Mutating a nanobody against a Myxococcia DUF3558 domain-containing protein

Target sequence: MRRWSLCLAVLAGCSADTPAPLQPLDCVPAQPGELLQRGGAYYRCVDAQLIDGVGCGPEGYPLGYGAKYADRFALEIHPVLSEAGQRFLEDTGACLQQRMAAWITSGSSCGEVWTQAFEDHPGCYLDSGFCALELGDTLIISAAVDPEDHQLPEQQAQLEVIAAGCLDP

Starting nanobody sequence: QVQLVESGGGLVQAGGSLRLSCAASGYTSSIYAMGWYRQAPGKERELVAGINRKKDVTYYADSVKGRFTISRDNAKNTVYLQMNSLKPEDTAVYYCAALRFNTVLILYWGQGTQVTVSS

Computed backbone of the complex, before any changes:
Amino acid sequence: MRRWSLCLAVLAGCSADTPAPLQPLDCVPAQPGELLQRGGAYYRCVDAQLIDGVGCGPEGYPLGYGAKYADRFALEIHPVLSEAGQRFLEDTGACLQQRMAAWITSGSSCGEVWTQAFEDHPGCYLDSGFCALELGDTLIISAAVDPEDHQLPEQQAQLEVIAAGCLDP
Amino acid sequence: QVQLVESGGGLVQAGGSLRLSCAASGYTSSIYAMGWYRQAPGKERELVAGINRKKDVTYYADSVKGRFTISRDNAKNTVYLQMNSLKPEDTAVYYCAALRFNTVLILYWGQGTQVTVSS
């Protein structure tokens, strides 16, 4: 039959229609100095706690993007950048994880995680000094992103915001 | 939107030279920078040299400094890699790439050209 606001509230937490309180995930985002050692560990923790422990899986943002690139940047890219490029990667990586930690909850859907994570990219890139990167660092970092990820509409939209931010000091 | 065509690869003896070319066509006015990358069998692709389209700014990997020179001819929308004093460890597929100005992290890739340096 139809569900009305007939919850009598006789018991704590009423009926099954009463939502549980949203909780932060039990995952600690990295500080900039931790990224080399931790790689994608934060994102693997996040995925393990989303969707009642099922996660968003290899096609979702935590594993398919966040962890993939956090690991790649830590293991393969960081060692070949200039000192300024290394600092940029460390600051950007920490910024992205710390911003995610501020909004992600036990009730976050995989679609919401995808959308909001990409919305955080331009601010983190700009705040970490992307516009001042040297040519070599820019070319190395750009080439680290898989070609199919360059084609994502979200990636292209965020890159346009970053480019505009660099032109508007 | 941008097409890149590499040429100039081949087989050369150690100590020899080759000149690679990368011709760009399409919406080339959006190109911010171009680079040469290489990938040897079983290894990761690495940036070898880069050049800004308008500024006199270049980049060279430490492994090629003093031996390789990147240059451009903007009238032909072409970037060159002059490779001198070639070593067997320079053997790889060499790729040209272009980075668009208004989408800083997007690269367009060429098809690659094989360079083989015999000892």

The site was a largely helical, hydrophobic surface of the DUF3558 protein. The binder's framework residues Tyr37, Leu47 and Trp109, with Val57 and Tyr59 of CDR2, lay along the target helix bearing Leu135, Gly136, Leu139, Ile140 and Ala143. From CDR3, Leu99 met target Leu139, while Val104 through Leu107 covered target Tyr125, Phe130, Ser142, Ala143, His150 and Leu159.

All structures and binding outcomes here were computed, and none was measured experimentally. Numbering is sequential along each chain and follows no antibody scheme, so residues above 119 always belong to the target. Each candidate was made from the best design so far and compared with it, and mutations were kept only where stated.

The G50L and Y59T substitutions sharply reduced predicted affinity for the target. In CDR2, Gly50 had grazed target Leu135 and Leu139, and Tyr59 had rested against Gly136. The candidate could not be placed reliably. Leucine may have crowded the helix, or threonine may have been too short to replace the ring.

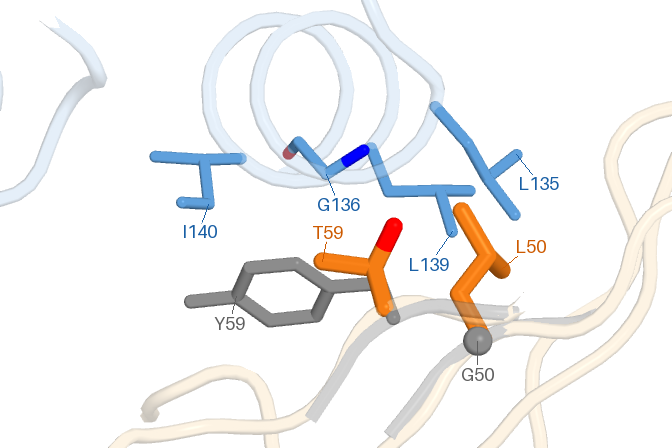
G50L and Y59T laid onto the earlier pose near target Leu135, Gly136 and Leu139, with old side chains gray, new ones orange and target residues blue. Each close-up shows one of several predicted models, with close polar atoms joined by dashes; the description keeps to bonds found in a majority of the models.

Note re V104G and L105I: predicted affinity stayed about the same. Gly104 lost the valine's contact with target Phe130 and its backbone hydrogen bond to Ser142. Ile105 kept Phe130 and Leu159 and added Ile162, but left Tyr125, Ser142 and His150. Binder Phe101 gained Ala163 as Ile106 lost Leu159, so gains may have offset losses. Neither mutation was kept.

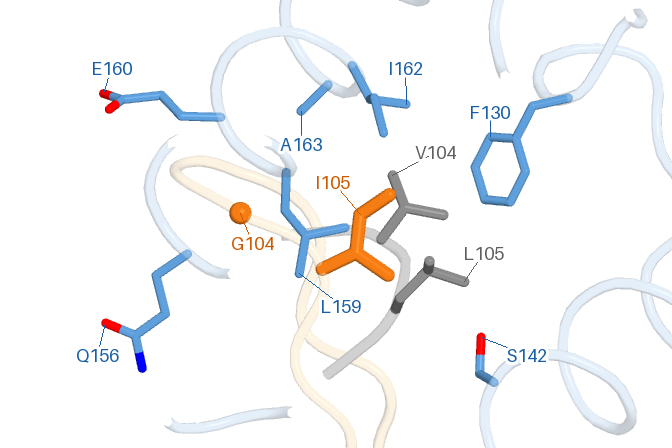
V104G and L105I with target Phe130, Ser142, Leu159 and Ile162.

With Y59L and F101Y in this binder, predicted binding went down steeply. Tyr59 had covered target Gly136, whereas Phe101 had only brushed Ala163. No dependable complex emerged. A helical glycine leaves a flat patch that can suit an aromatic ring, so losing Tyr59 was a plausible cause, though F101Y could not be excluded.

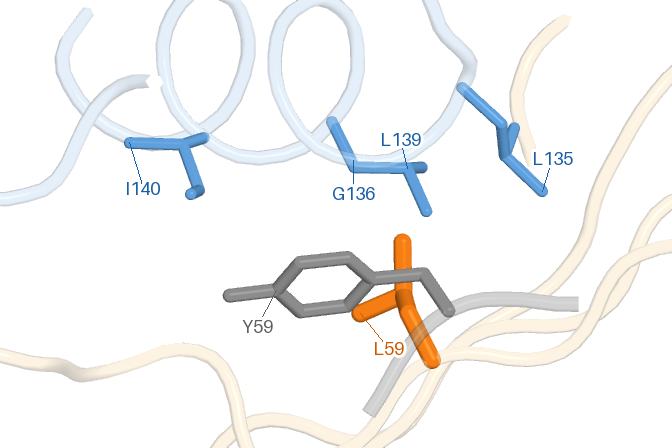
Y59L with target Leu135, Gly136, Leu139 and Ile140.

The N102W and T103Y substitutions reduced modelled affinity. Both original CDR3 residues had skimmed target Leu159 and Ala163. Trp102 found no steady partner and Tyr103 only grazed Gln156 and Leu159, although binder Phe101 gained Ala163 and Cys166. The large rings apparently added bulk with little packing of their own.

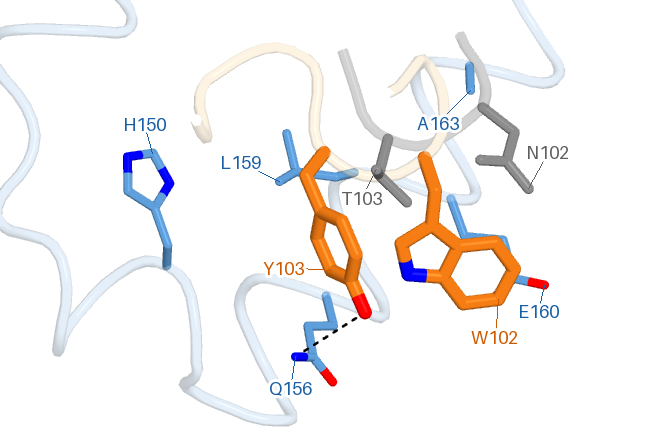
N102W and T103Y with target Gln156, Leu159 and Ala163.

Note re N52Y and V57E: predicted affinity improved. Tyr52 settled against target Leu135, which asparagine had hardly reached, while Glu57 largely gave up the valine's contact there. Binder Tyr59 also gained Leu135, and Tyr32 reached Pro169. Aromatic cover for the leucine probably outweighed the lost valine. This candidate became the best design so far.

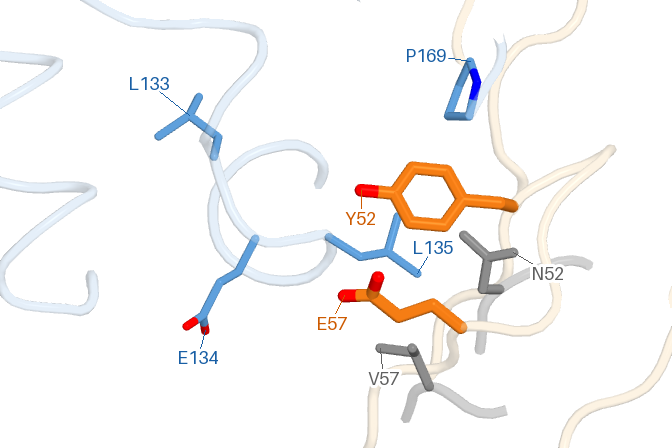
N52Y and V57E with target Leu133, Glu134, Leu135 and Pro169.

When G50S and L105G were made, computed binding fell greatly. Binder Leu105 had lain against target Tyr125 and Ser142, and Gly50 close to Leu135 and Leu139. The new pose was too uncertain to read. Removing the leucine may have cost packing and loosened CDR3, and even serine may have been too large at position 50.

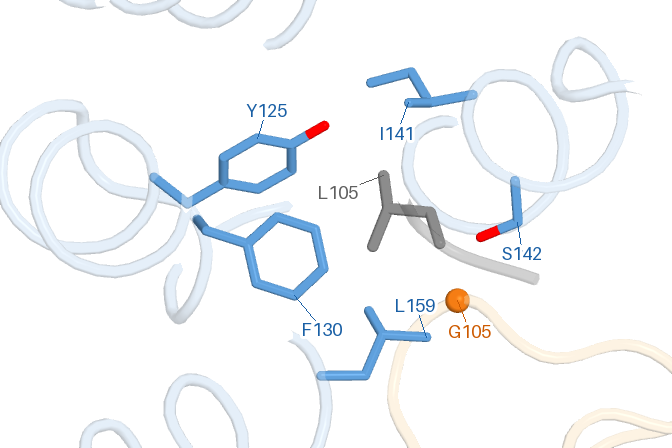
L105G with target Tyr125, Phe130, Ser142 and Leu159.

The R100L and V104P substitutions enhanced predicted affinity. Val104 had no lasting contact in the preceding design, whereas Pro104 nestled against target Phe130, Leu159 and Ala163. Leu100 lost the arginine's hydrogen bond to Gln156 without replacing it, and binder Tyr32 left Pro169. The contacts pointed to proline, whose nonpolar ring also restrains the backbone, though its effect was not isolated. Both mutations were carried forward.

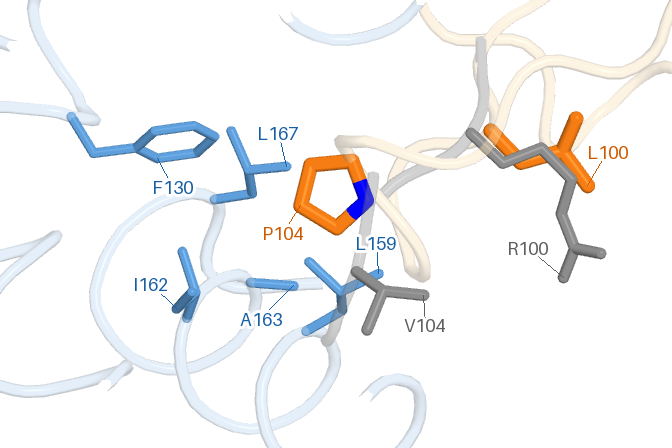
R100L and V104P near target Phe130, Leu159 and Ala163, with the old binder laid onto the new pose.

Note re P104V and L107K: modelled affinity weakened. Val104 kept target Phe130 and Leu159, traded Ala163 for Ile162 and, like binder Ile106, gained a backbone hydrogen bond to Ser142. Lys107 lost the leucine's packing against Ser142 and Ala143. Binder Tyr37, Leu105 and Ile106 also lost packing against Leu139, Phe130 and His150, respectively. A looser loop or the added charge could have been responsible.

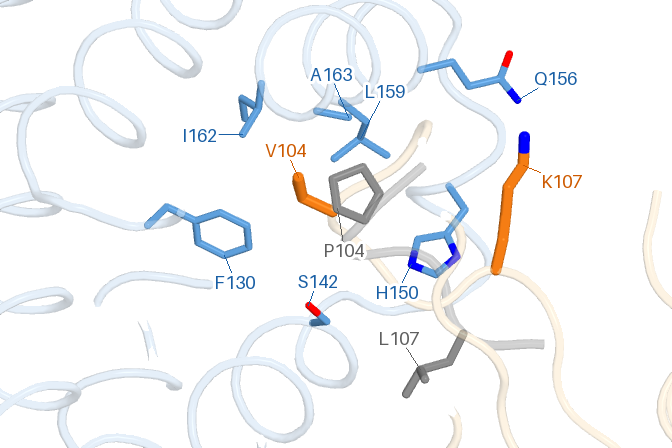
P104V and L107K with target Phe130, Ser142, His150 and Leu159.

With Y59V and L99G, predicted binding dropped sharply and no trustworthy placement remained. Binder Tyr59 had covered target Leu135 and Gly136, and Leu99 had touched Leu139. Both mutations removed side-chain surface facing the same helix, which probably left too little to hold it.

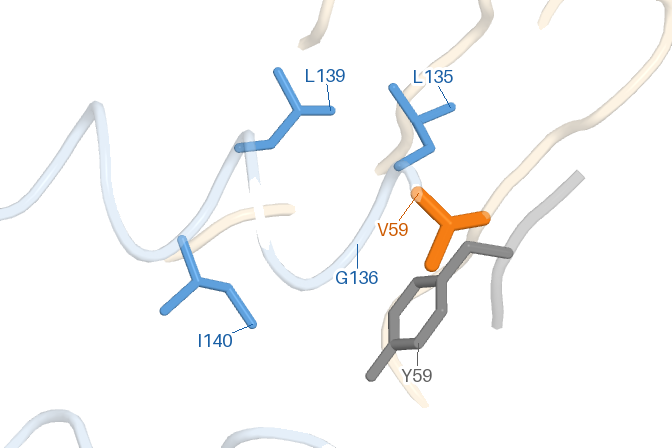
Y59V with target Leu135, Gly136 and Leu139.

The Y32L and L105W substitutions greatly reduced computed affinity. Position 32 in CDR1 had no stable contact before or after. Trp105 kept the leucine's target partners, Tyr125, Phe130, Ser142 and Leu159, and added target Phe88, Thr138 and Ile141. These richer contacts did not explain the loss. Tryptophan may have strained the pocket, or Tyr32 may have supported the binder's own loops.

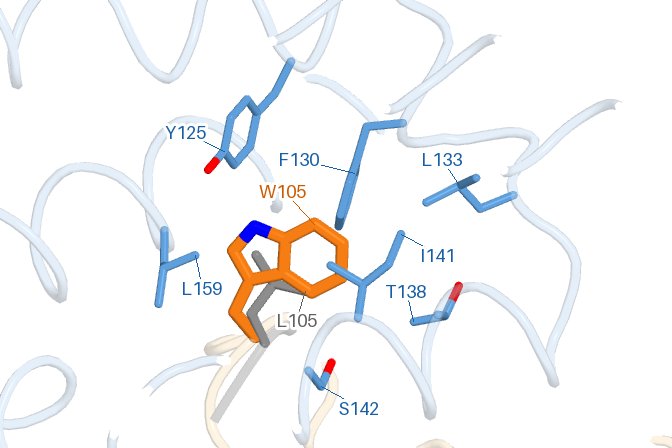
L105W with target Tyr125, Phe130, Thr138, Ile141 and Leu159.

Note re G50E and F101I: predicted affinity weakened severely. Binder Gly50 had sat just off target Leu135 and Leu139, and Phe101 at the edge of Ala163. There was no reliable pose to inspect, but a carboxylate forced against those leucines would be expected to pay for both crowding and lost hydration.

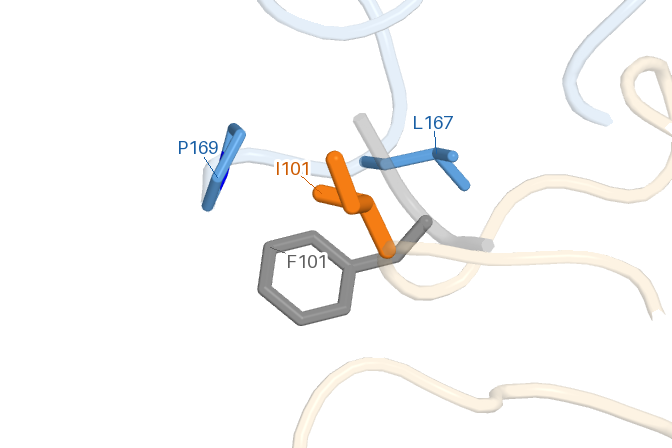
F101I laid onto the earlier pose, with target Leu167 and Pro169.

When G50R and F101L were made, modelled binding also went far down, again without a credible pose. The same light contacts with target Leu135, Leu139 and Ala163 were at stake. Nonpolar, small polar, acidic and basic replacements for Gly50 had now all accompanied large losses, suggesting a lack of room, although each came with another mutation.

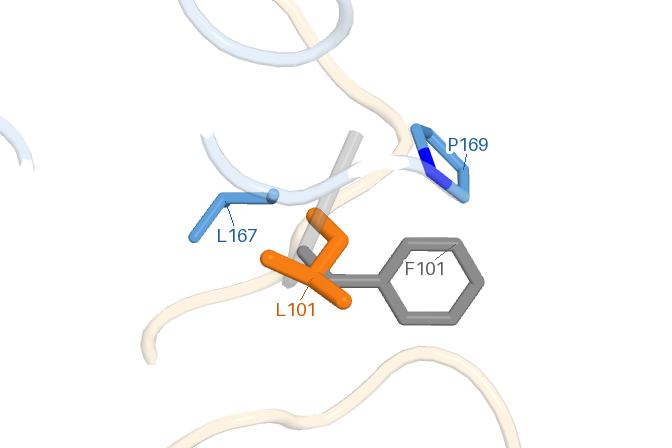
F101L laid onto the earlier pose, with target Leu167 and Pro169.

The F101V and L107I substitutions reduced predicted affinity. Val101 still just brushed target Ala163, and Ile107 kept Ser142 and Ala143 while adding His150. Elsewhere, binder Pro104 exchanged Leu159 and Ala163 for Tyr125 and a backbone hydrogen bond to Ser142, and Leu105 exchanged Phe130 for Val145. The beta-branched residues may have shifted CDR3 into a poorer fit.

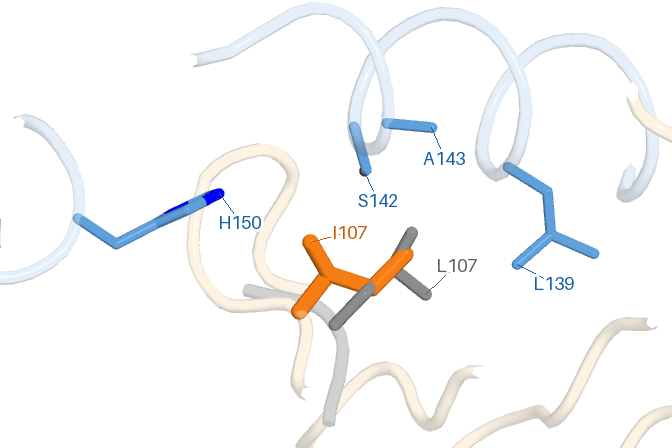
L107I with target Ser142, Ala143 and His150.

Note re E57L and I106S: computed affinity weakened. Leu57 touched target Leu135 as faintly as glutamate had, so the added hydrophobicity bought no evident packing. Ser106 kept His150 but lost the isoleucine's contact with Leu159. Putting a small polar group beside that leucine seemed the likelier cost.

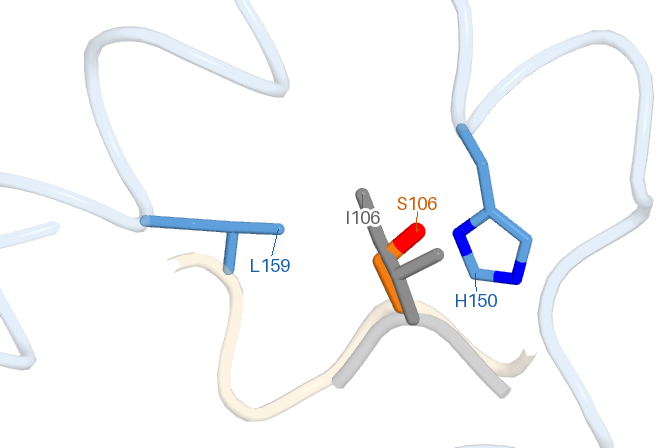
I106S with target His150 and Leu159.

With Y52H and I106L, predicted binding went down. His52 scarcely reached target Leu135, and binder Tyr59 lost it too, although Glu57 gained packing there and a hydrogen bond to its backbone. Leu106 held His150 but lost Leu159, as serine had. Thinner aromatic cover or the altered shape at 106 could have accounted for the decline.

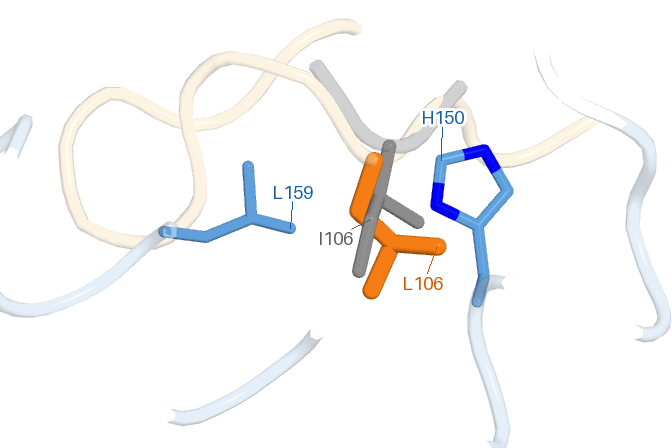
I106L with target His150 and Leu159.

The L100R and L105H substitutions enhanced modelled affinity. Where Leu100 had lacked a partner, the restored arginine formed a salt bridge with target Glu160. His105 kept Leu159 but moved from Tyr125, Phe130 and Ser142 to Val145 and His150. Binder Pro104 gained Tyr125 and Ile162 while losing Ala163, and Ile106 left His150. The charge pair, the reseated loop or both may have helped. This became the best design so far.

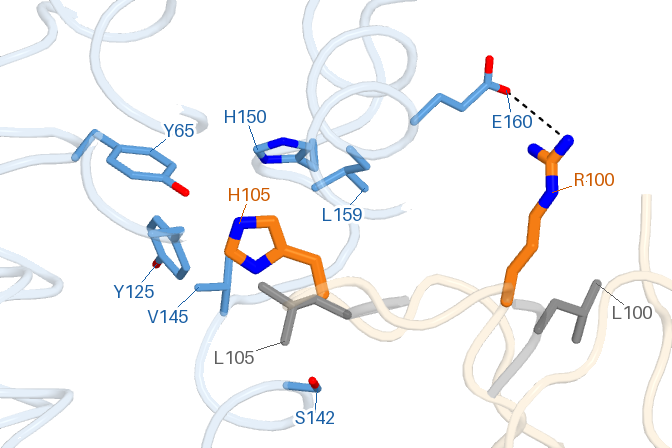
L100R and L105H with target Val145, His150, Leu159 and Glu160.

Note re Y52M and N102W: predicted affinity weakened. Met52 still lay against target Leu135, now joined by binder Glu57. Trp102 turned the asparagine's glancing contacts into packing against Phe130, Cys131, Ala163 and Cys166, and reached Leu167. The contacts did not account for the decline.

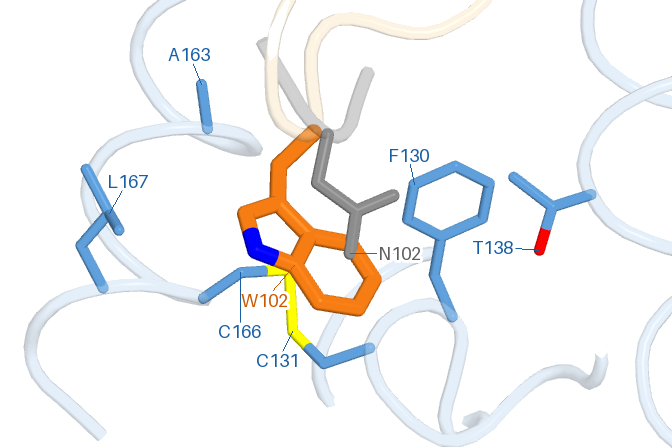
N102W with target Phe130, Cys131, Ala163, Cys166 and Leu167.

The best design overall was the candidate produced by L100R and L105H, and it was predicted to bind far better than the start, with a confidently modelled interface. Since position 100 had returned to arginine, its net mutations were N52Y, V57E, V104P and L105H.

Final nanobody sequence: QVQLVESGGGLVQAGGSLRLSCAASGYTSSIYAMGWYRQAPGKERELVAGIYRKKDETYYADSVKGRFTISRDNAKNTVYLQMNSLKPEDTAVYYCAALRFNTPHILYWGQGTQVTVSS

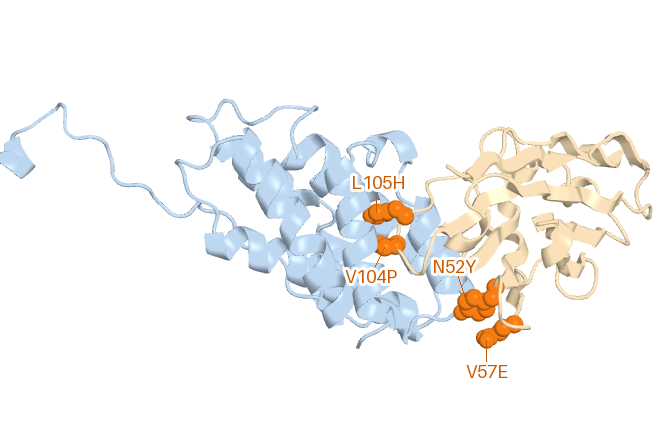
The final complex, with the target pale blue, the binder pale orange and side chains that differ from the start as orange spheres.

Because mutations came in pairs, preferences at single positions remained inferences. Along the target helix from Leu135 to Ala143, the predictions favored close nonpolar cover: binder Tyr52 and Tyr59 around Leu135 and Gly136, Leu47 and Leu99 against Leu139, and no side chain at position 50. Glutamate was tolerated at 57. Framework Tyr37 and Arg45 hydrogen-bonded to the target backbone and Trp109 met Ala143, though the framework was never varied.

In CDR3, the predictions favored a compact, rigid Pro104 against target Tyr125, Phe130, Leu159 and Ile162, a medium-sized His105 beside Val145 and His150, and, in that setting, a positive Arg100 opposite Glu160. Binder Thr103 and Ile106 tied the final loop to Ser142 through backbone hydrogen bonds. The predictions disfavored replacing Gly50, Tyr59 or Phe101 and putting glycine or tryptophan at 105, and less strongly, exchanging Tyr52, Ile106 or Leu107 or putting tryptophan at 102. What they favored for this target was aromatic cover on the helix and a snugly fitted CDR3 without extra bulk.